Engineer: The target is a response regulator receiver domain-containing protein from Pedobacter, possibly just one domain of it: MMKALVADDEQIIRFGLKLVLKSLWPDIIVSEAQTLDGVADLISTNDFNLAILDINMPGSSGLENLIEFSLQNTTVIIFSGYEKTSSRIESLKQAGVDEFIFKDASVAEIKVALVSHF

The starting nanobody, numbered sequentially along its chain, is: QVQLQESGGGLVQPGGSLTLSCAASGYTSSIKRMGWFRQAPGKENEGVAAIYVEWGSPTYADSVKGRFTISRDNAKDTVYLRMNSLKPEDTAIYYCASSPRRPTLSEEWDYWGQGTQVTVSS

Predicted structure:
């Protein structure tokens, strides 16, 4: 059974991502977090196949370390409003993020990106 | 279901250089990280360098930083280890490894090559 974590401080974003995930995988179990601390709490007691993480949520300065040292067995996708060439994007590549989806992407583009990892 | 083949080992004088290659075959689209490990006589296996194949993002053991460079080809099926300023303590069998996960240099990896000998001797 596939388990996903969606982390973003905006409820409308989490809701929209949950709908996309359920449309692709009807039986998917989705956990939500609003902060990096919430993410850390969830991964301490859960194994996730997928994590979709907002680059700007509270506590996100620790995001690279979390990805590198605590999510090695999880497909990690960053959902970002930043420009592709920002220094933050490069530091996330150094931490081993699997993919970036930028927030101007269409629903179709988001679905294609998600399916490509599974 | 991934096979790894190292090449490029040999005998070199202290201060010299070698470049190792590791070609992956089989289900290479599954590979997220590739790396190099080494085992010197009488010592435990140690991680040397690793790379995230998608981005080319490298990580190095402290003992080789500034001397060794890991890189990959455009197809992301082959990784290289350029070793400069070689020292006698770099003498070891060098193994290529790969993983469909993102292991650190201190964790276990999924697929291994057969190894290539590097000997640094005056």
């Amino acid at each position: 059974m596939m388990k996903a974590l969606v982390a973003d401080d905006e409820q409308i974003i989490r809701f929209g991502l949950k709908l996309v995930l359920k449309s692709l995988w009807p039986d998917i179990i989705v956990s939500e977090a609003q902060t990096l601390d919430g993410v850390a709490d969830l991964i301490s007691t859960n194994d996730f196949n997928l994590a979709i993480l907002d680059i700007n949520m509270p506590g996100s300065s620790g995001l690279e370390n979390l990805i590198e040292f605590s999510l090695q067995n999880t497909t990690v996708i960053i959902f970002s409003g930043y420009e592709k060439t920002s220094s933050r994007i490069e530091s996330l590549k150094q931490a081993g993020v699997d993919e970036f989806i930028f927030k101007d992407a269409s629903v179709a583009e988001i679905k294609v990106a998600l399916v490509s990892h599974f | 279901q991934v096979q790894l083949q190292e090449s490029g080992g040999g005998l070199v004088q202290p201060g010299g250089s070698l470049t190792l290659s590791c070609a992956a075959s089989g289900y290479t689209s599954s590979i997220k990280r590739m790396g190099w490990f080494r085992q010197a006589p009488g010592k435990e296996n140690e991680g040397v360098a690793a790379i995230y194949v998608e981005w080319g993002s490298p990580t190095y053991a402290d003992s080789v930083k500034g001397r060794f460079t890991i890189s990959r080809d455009n197809a992301k099926d082959t990784v290289y280890l350029r070793m400069n300023s070689l020292k006698p303590e770099d003498t070891a069998i060098y193994y290529c490894a790969s993983s469909p996960r993102r292991p650190t240099l201190s964790e276990e990896w999924d697929y291994w090559g057969q190894g290539t000998q590097v000997t640094v001797s005056s």

Analyst: All structures and binding effects here are computed predictions, not measurements.

Engineer: The first step takes the binder's proline 58 to threonine, in CDR2. What happens?

Analyst: It underperforms the starting design by a wide margin in silico. Both residues make a backbone hydrogen bond to the target's Gln94, so contacts don't explain the drop. Proline's rigid ring may help hold CDR2 in shape.

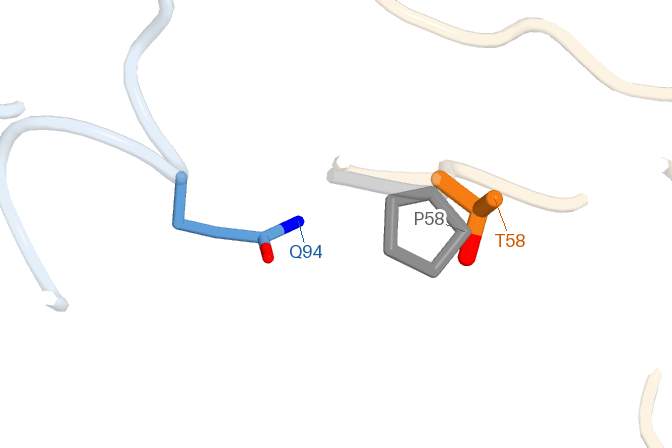
Proline 58 to threonine beside target Gln94, with the old side chain gray, the new one orange and target residues blue. These views use one predicted model apiece and draw its polar contacts as dashes; the description keeps to bonds found in a majority of the models.

Engineer: What about glutamate 54 to arginine with serine 57 to alanine, both in CDR2?

Analyst: The pair outperforms the start in silico and becomes the parent, the design that later steps build on. Glu54 has no stable contact, whereas Arg54 forms a salt bridge with target Glu99, lies against Asp98 and hydrogen-bonds to its backbone. Ala57 still rests on Gln94 but loses serine's bond to the Lys93 backbone. A positive charge plausibly suits this acidic patch, though neither replacement is tested alone.

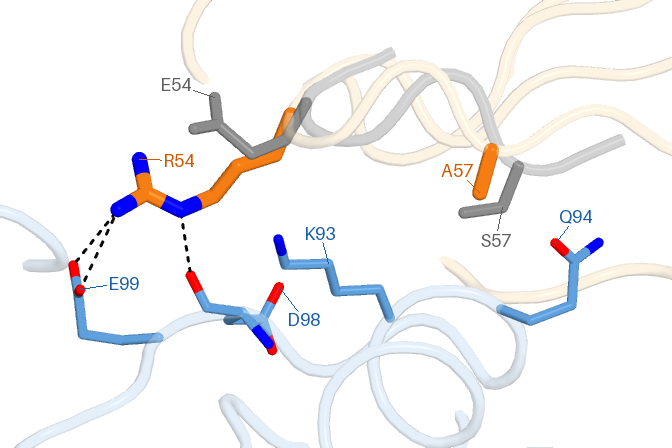
Glutamate 54 to arginine and serine 57 to alanine, with target Lys93, Gln94, Asp98 and Glu99.

Engineer: And proline 58 to threonine on this parent?

Analyst: Again it underperforms heavily in silico. Thr58 makes a backbone hydrogen bond to target Gln94, which Pro58 now only grazes, but the binder's Tyr52, Arg54 and Arg101 lose packing. That fits a shaping role for proline.

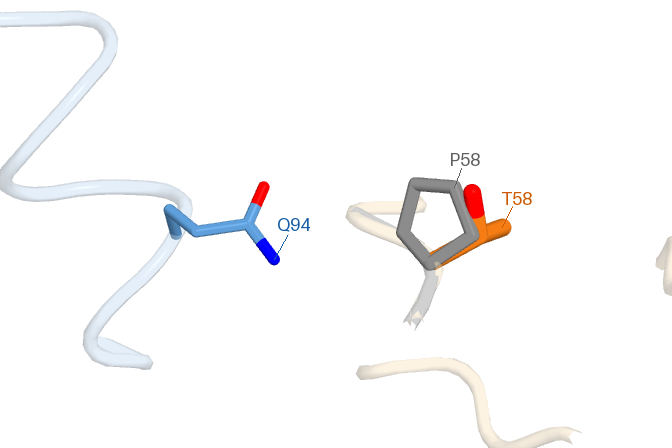
Proline 58 to threonine near target Gln94.

Engineer: How does arginine 54 to tyrosine fare?

Analyst: Far below the parent in silico. Tyr54 lies against target Asp98, Glu99 and His117 and hydrogen-bonds to Glu99, but the salt bridge and the bond to the Asp98 backbone disappear. Charge seems to matter more here than added surface.

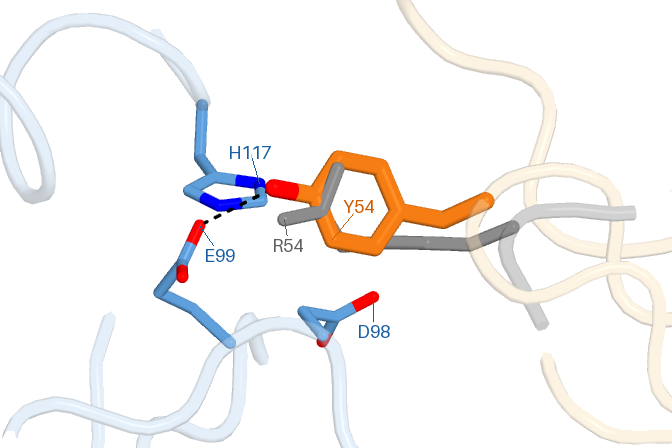
Arginine 54 to tyrosine, with target Asp98, Glu99 and His117.

Engineer: Next are arginine 33 to lysine in CDR1 and arginine 101 to valine in CDR3.

Analyst: Together they underperform badly in silico. In the parent, Arg33 brushes target Glu68 and Arg101 rests on Gln72. The variant has no reliable placement on the target, so I can't describe new contacts or divide the blame.

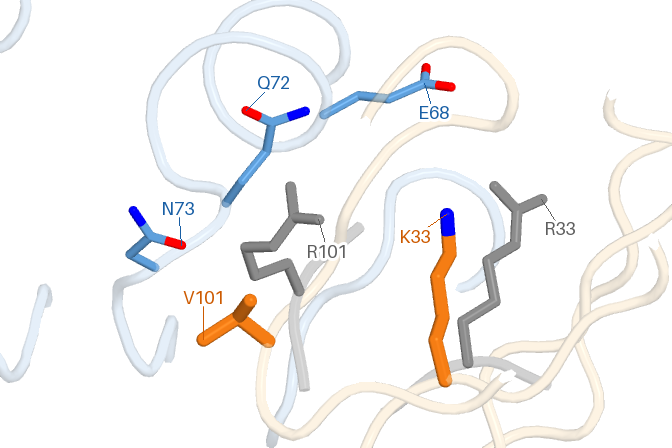
Arginine 33 to lysine and arginine 101 to valine, with target Glu68, Gln72 and Asn73.

Engineer: And arginine 101 to phenylalanine alone?

Analyst: It underperforms by a long way in silico. Phe101 sits against target Asn73 instead of Gln72, and binder Arg54 stops packing on Asp98. This polar target loop may prefer a flexible, charged partner to a hydrophobic ring.

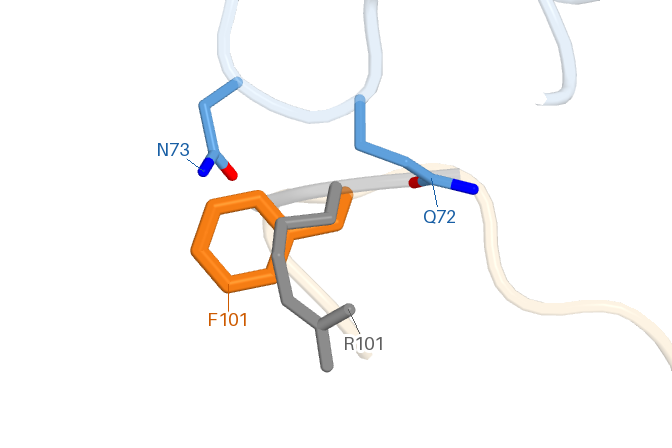
Arginine 101 to phenylalanine beside target Gln72 and Asn73.

Engineer: What comes of tyrosine 52 to leucine in CDR2 with threonine 104 to lysine in CDR3?

Analyst: In silico, the variant underperforms severely. Tyr52 hydrogen-bonds to target Glu68 and covers Gln94, Ala95 and Gly96, at the end of a helix. Leu52 loses that bond and only skims the surface. Lys104 leans on target Phe69 more than threonine does, while binder Arg102 loses contact with Ile67. Losing the ring is a plausible cause, but lysine may contribute.

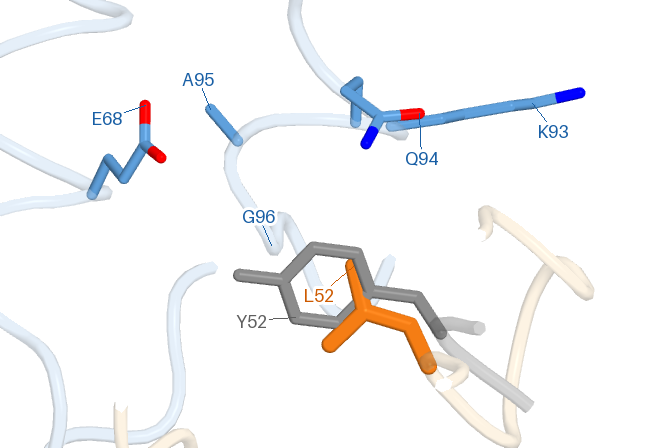
Tyrosine 52 to leucine, with target Glu68, Gln94, Ala95 and Gly96.

Engineer: Suppose the step is tyrosine 52 to asparagine with tryptophan 55 to histidine.

Analyst: That greatly underperforms in silico, with no dependable pose. The parent's Trp55, also in CDR2, lies against target Lys93 and Phe100 and hydrogen-bonds to the Val97 backbone. Shrinking both aromatics probably removes too much fitted surface.

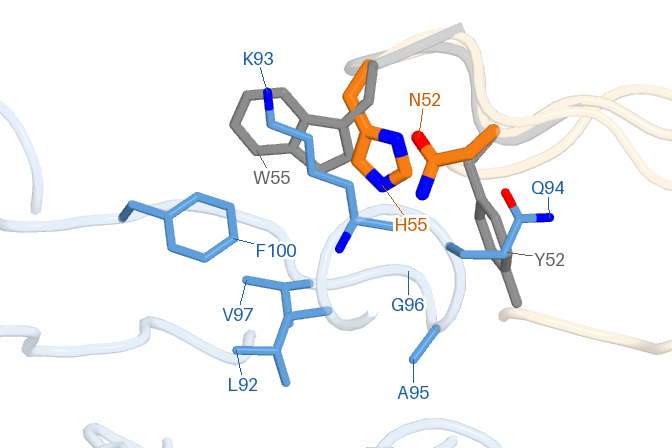
Tyrosine 52 to asparagine and tryptophan 55 to histidine, laid onto the parent's pose near target Lys93, Gln94, Val97 and Phe100.

Engineer: What does arginine 102 to valine do in CDR3?

Analyst: It underperforms drastically in silico, and its placement is uncertain. Arg102 hydrogen-bonds to the target backbone at Leu71, Thr74 and Gly96, forms a salt bridge with Asp98 and packs against Ile67. Valine is short and uncharged, and its side chain donates no hydrogen bonds, so it presumably cannot tie these loops together.

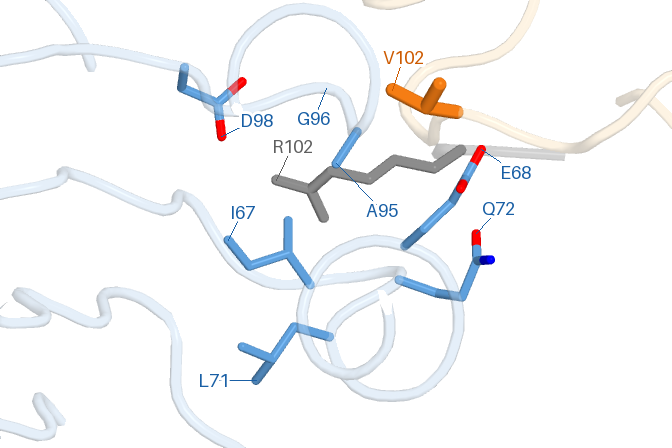
Arginine 102 to valine, laid onto the parent's pose near target Ile67, Leu71, Gly96 and Asp98.

Engineer: And threonine 104 to serine?

Analyst: It roughly matches the parent in silico and isn't carried forward. Thr104 only grazes target Phe69 and Ser104 makes no lasting contact, so the methyl group appears dispensable.

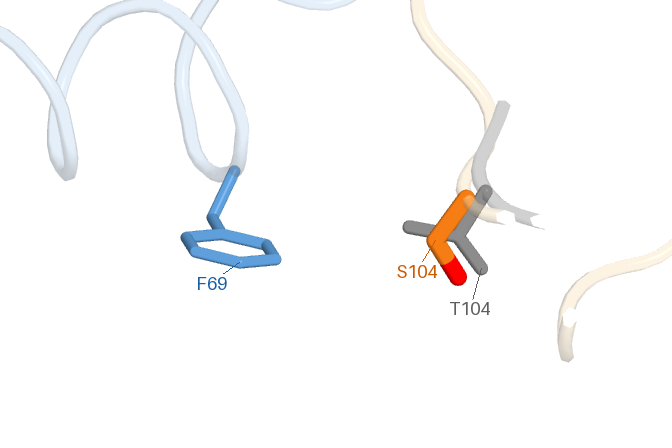
Threonine 104 to serine near target Phe69.

Engineer: How about proline 103 to valine, also in CDR3?

Analyst: This replacement outperforms the parent in silico and takes its place. Either residue makes only glancing contact with target Gln72, but other contacts change. Binder Arg102 gains a backbone-to-backbone hydrogen bond with Gln72, Tyr52 packs against Glu68, and Arg101 shifts to Asn73, although Arg54 loses packing on Asp98. Valine may let CDR3 settle more favorably.

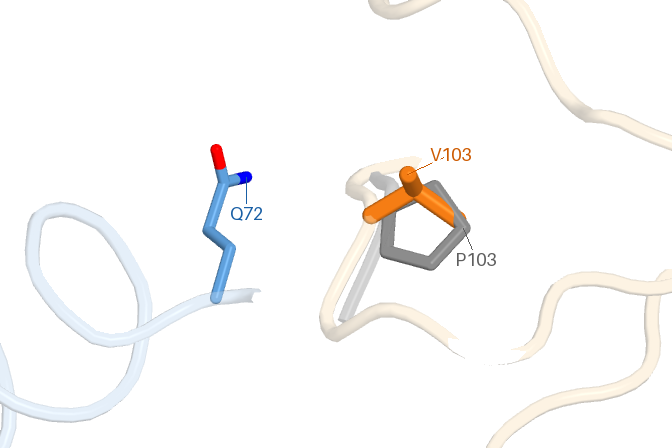
Proline 103 to valine beside target Gln72.

Engineer: Now arginine 102 to lysine with glutamate 107 to serine, both in CDR3?

Analyst: The pair underperforms sharply in silico. Lys102 keeps the salt bridge to target Asp98 and the bonds to Leu71, Thr74 and Gly96, but no longer packs against Ile67, Glu68 or Val76. Ser107 loses glutamate's hydrogen bond to Gln72, and binder Arg33 and Tyr52 let go of Glu68. Arginine's broad, flat tip may matter beyond its charge, though either replacement could be responsible.

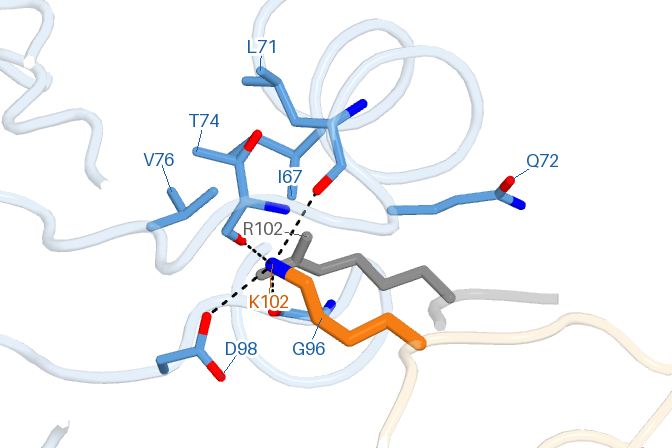
Arginine 102 to lysine, with target Ile67, Leu71, Thr74, Val76, Gly96 and Asp98.

Engineer: What happens with valine 103 to serine?

Analyst: It falls far short of the parent in silico, without a trustworthy pose. Val103 hardly meets target Gln72, so direct contacts don't explain this. Proline and valine are both nonpolar and restrict the backbone, and serine may leave the loop too loose.

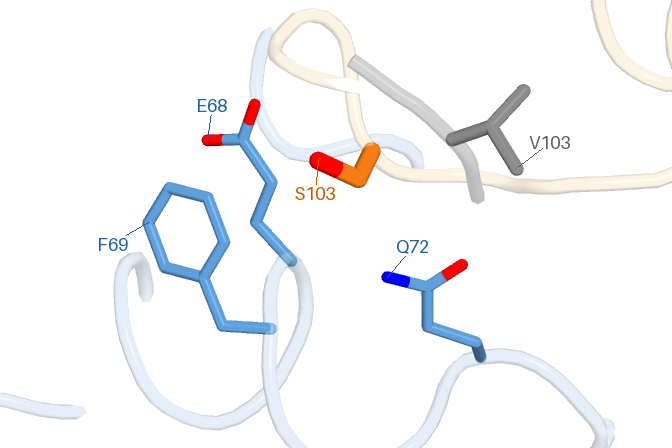
Valine 103 to serine, with target Glu68, Phe69 and Gln72.

Engineer: And tyrosine 52 to phenylalanine with arginine 101 to glutamine?

Analyst: They underperform by a large margin in silico. Phe52 still covers target Gln94, Ala95 and Gly96 but loses both the hydrogen bond and the packing with Glu68. Gln101 rests on Asn73 as arginine does. The missing hydroxyl, the missing charge or both could account for it.

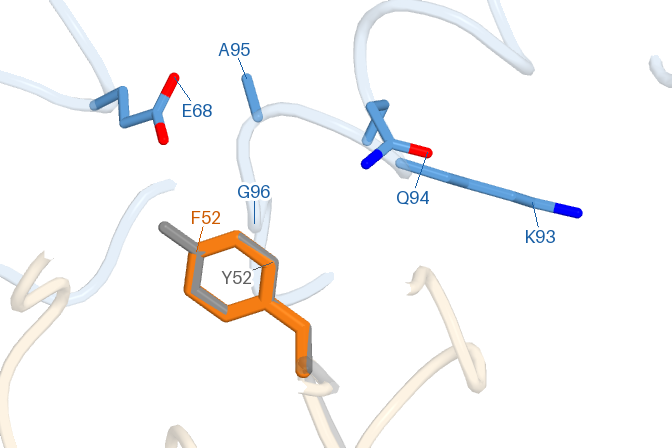
Tyrosine 52 to phenylalanine, with target Glu68, Gln94, Ala95 and Gly96.

Engineer: What about arginine 54 to lysine with arginine 101 to tyrosine?

Analyst: This step underperforms in silico. Lys54 preserves the salt bridge with target Glu99 and the bond to the Asp98 backbone, and Tyr101 stays against Asn73, so contacts offer little explanation. The drop is smaller than with tyrosine at 54, consistent with charge helping there, but the parent and the second replacement differ too.

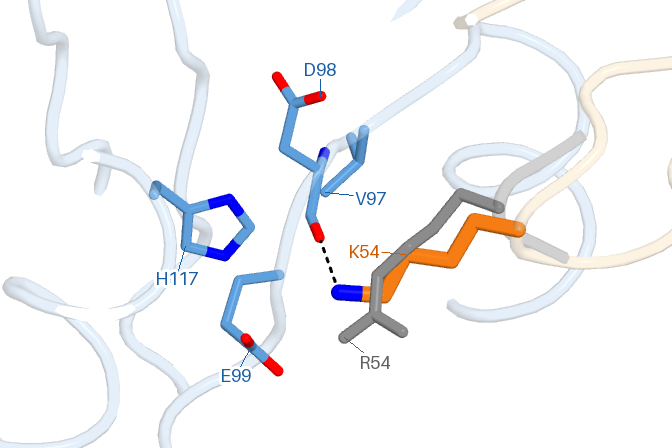
Arginine 54 to lysine, with target Asp98 and Glu99.

Engineer: How do tyrosine 52 to phenylalanine and tryptophan 55 to tyrosine compare?

Analyst: In silico, they underperform the parent. Phe52 again loses target Glu68, as does binder Arg33. Tyr55 keeps contact with Lys93 and Phe100, adds Glu99, and hydrogen-bonds to the backbone of Phe100 instead of Val97. Keeping aromatic rings may limit the loss, though their separate effects are unknown.

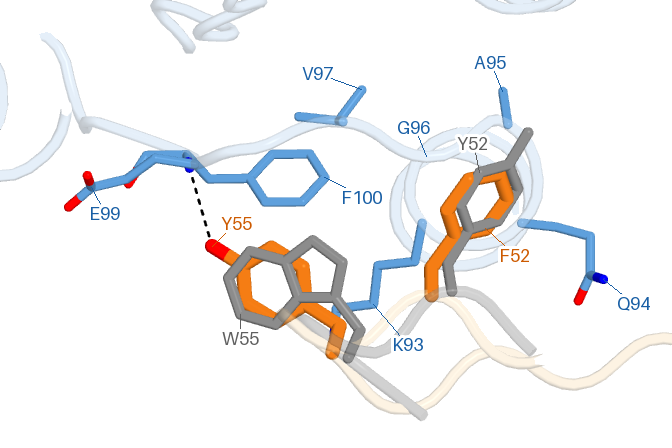
Tyrosine 52 to phenylalanine and tryptophan 55 to tyrosine, with target Lys93, Gln94, Val97, Glu99 and Phe100.

Engineer: And tyrosine 52 to asparagine with alanine 57 to glutamate?

Analyst: The combination underperforms steeply in silico and yields no convincing pose. It removes the ring at 52 and puts a larger, charged residue where Ala57 nestles against target Gln94. Either could upset the fit.

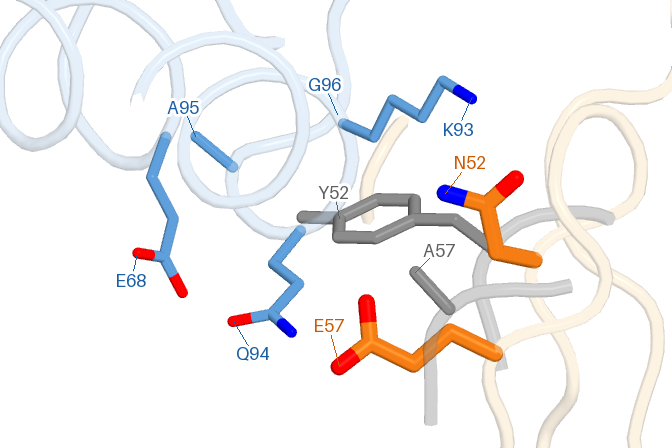
Tyrosine 52 to asparagine and alanine 57 to glutamate, with target Glu68, Gln94, Ala95 and Gly96.

Engineer: What does tyrosine 52 to tryptophan give?

Analyst: A design that underperforms in silico. Trp52 covers target Gln94, Ala95 and Gly96 and hydrogen-bonds to the Gln94 backbone, but loses Glu68, and binder Arg33's salt bridge to Glu68 goes too. Tyrosine seems suited to bridging the two helices.

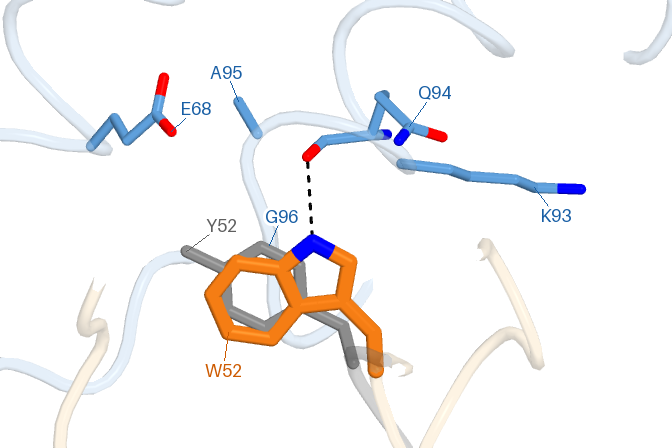
Tyrosine 52 to tryptophan, with target Glu68, Gln94, Ala95 and Gly96.

Engineer: Which design is best overall?

Analyst: The one carrying glutamate 54 to arginine, serine 57 to alanine and proline 103 to valine. It far outperforms the start in silico, with a confidently predicted interface.

Its sequence is: QVQLQESGGGLVQPGGSLTLSCAASGYTSSIKRMGWFRQAPGKENEGVAAIYVRWGAPTYADSVKGRFTISRDNAKDTVYLRMNSLKPEDTAIYYCASSPRRVTLSEEWDYWGQGTQVTVSS

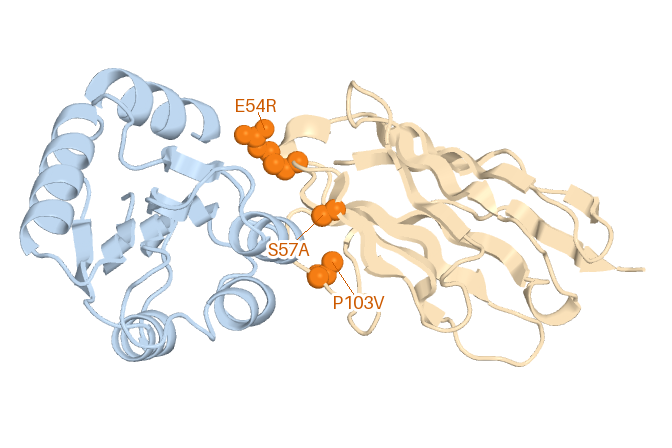
The final complex, with the target pale blue, the binder pale orange and side chains that differ from the start as orange spheres.

Engineer: So what does this target want from a binder?

Analyst: The predictions favor positive side chains facing its acidic residues: binder Lys32 and Arg102 at Asp98, Arg54 at Glu99, and Arg33 at Glu68. Arg102 also reaches the backbone of the target's loops, beside Arg101 on Asn73 and Glu107 on Gln72. In CDR2, they favor Tyr52 spanning Glu68 and the helix end around Ala95, Trp55 against Lys93 and Phe100, and a small residue at 57, though the evidence for 55 and 57 comes from paired replacements. Pro58 and Val103 appear to support loop shape, while 104 tolerates serine.

They argue against uncharged replacements at binder positions 54, 101 and 102, exchanging Tyr52 even for another aromatic, threonine at 58 and serine at 103.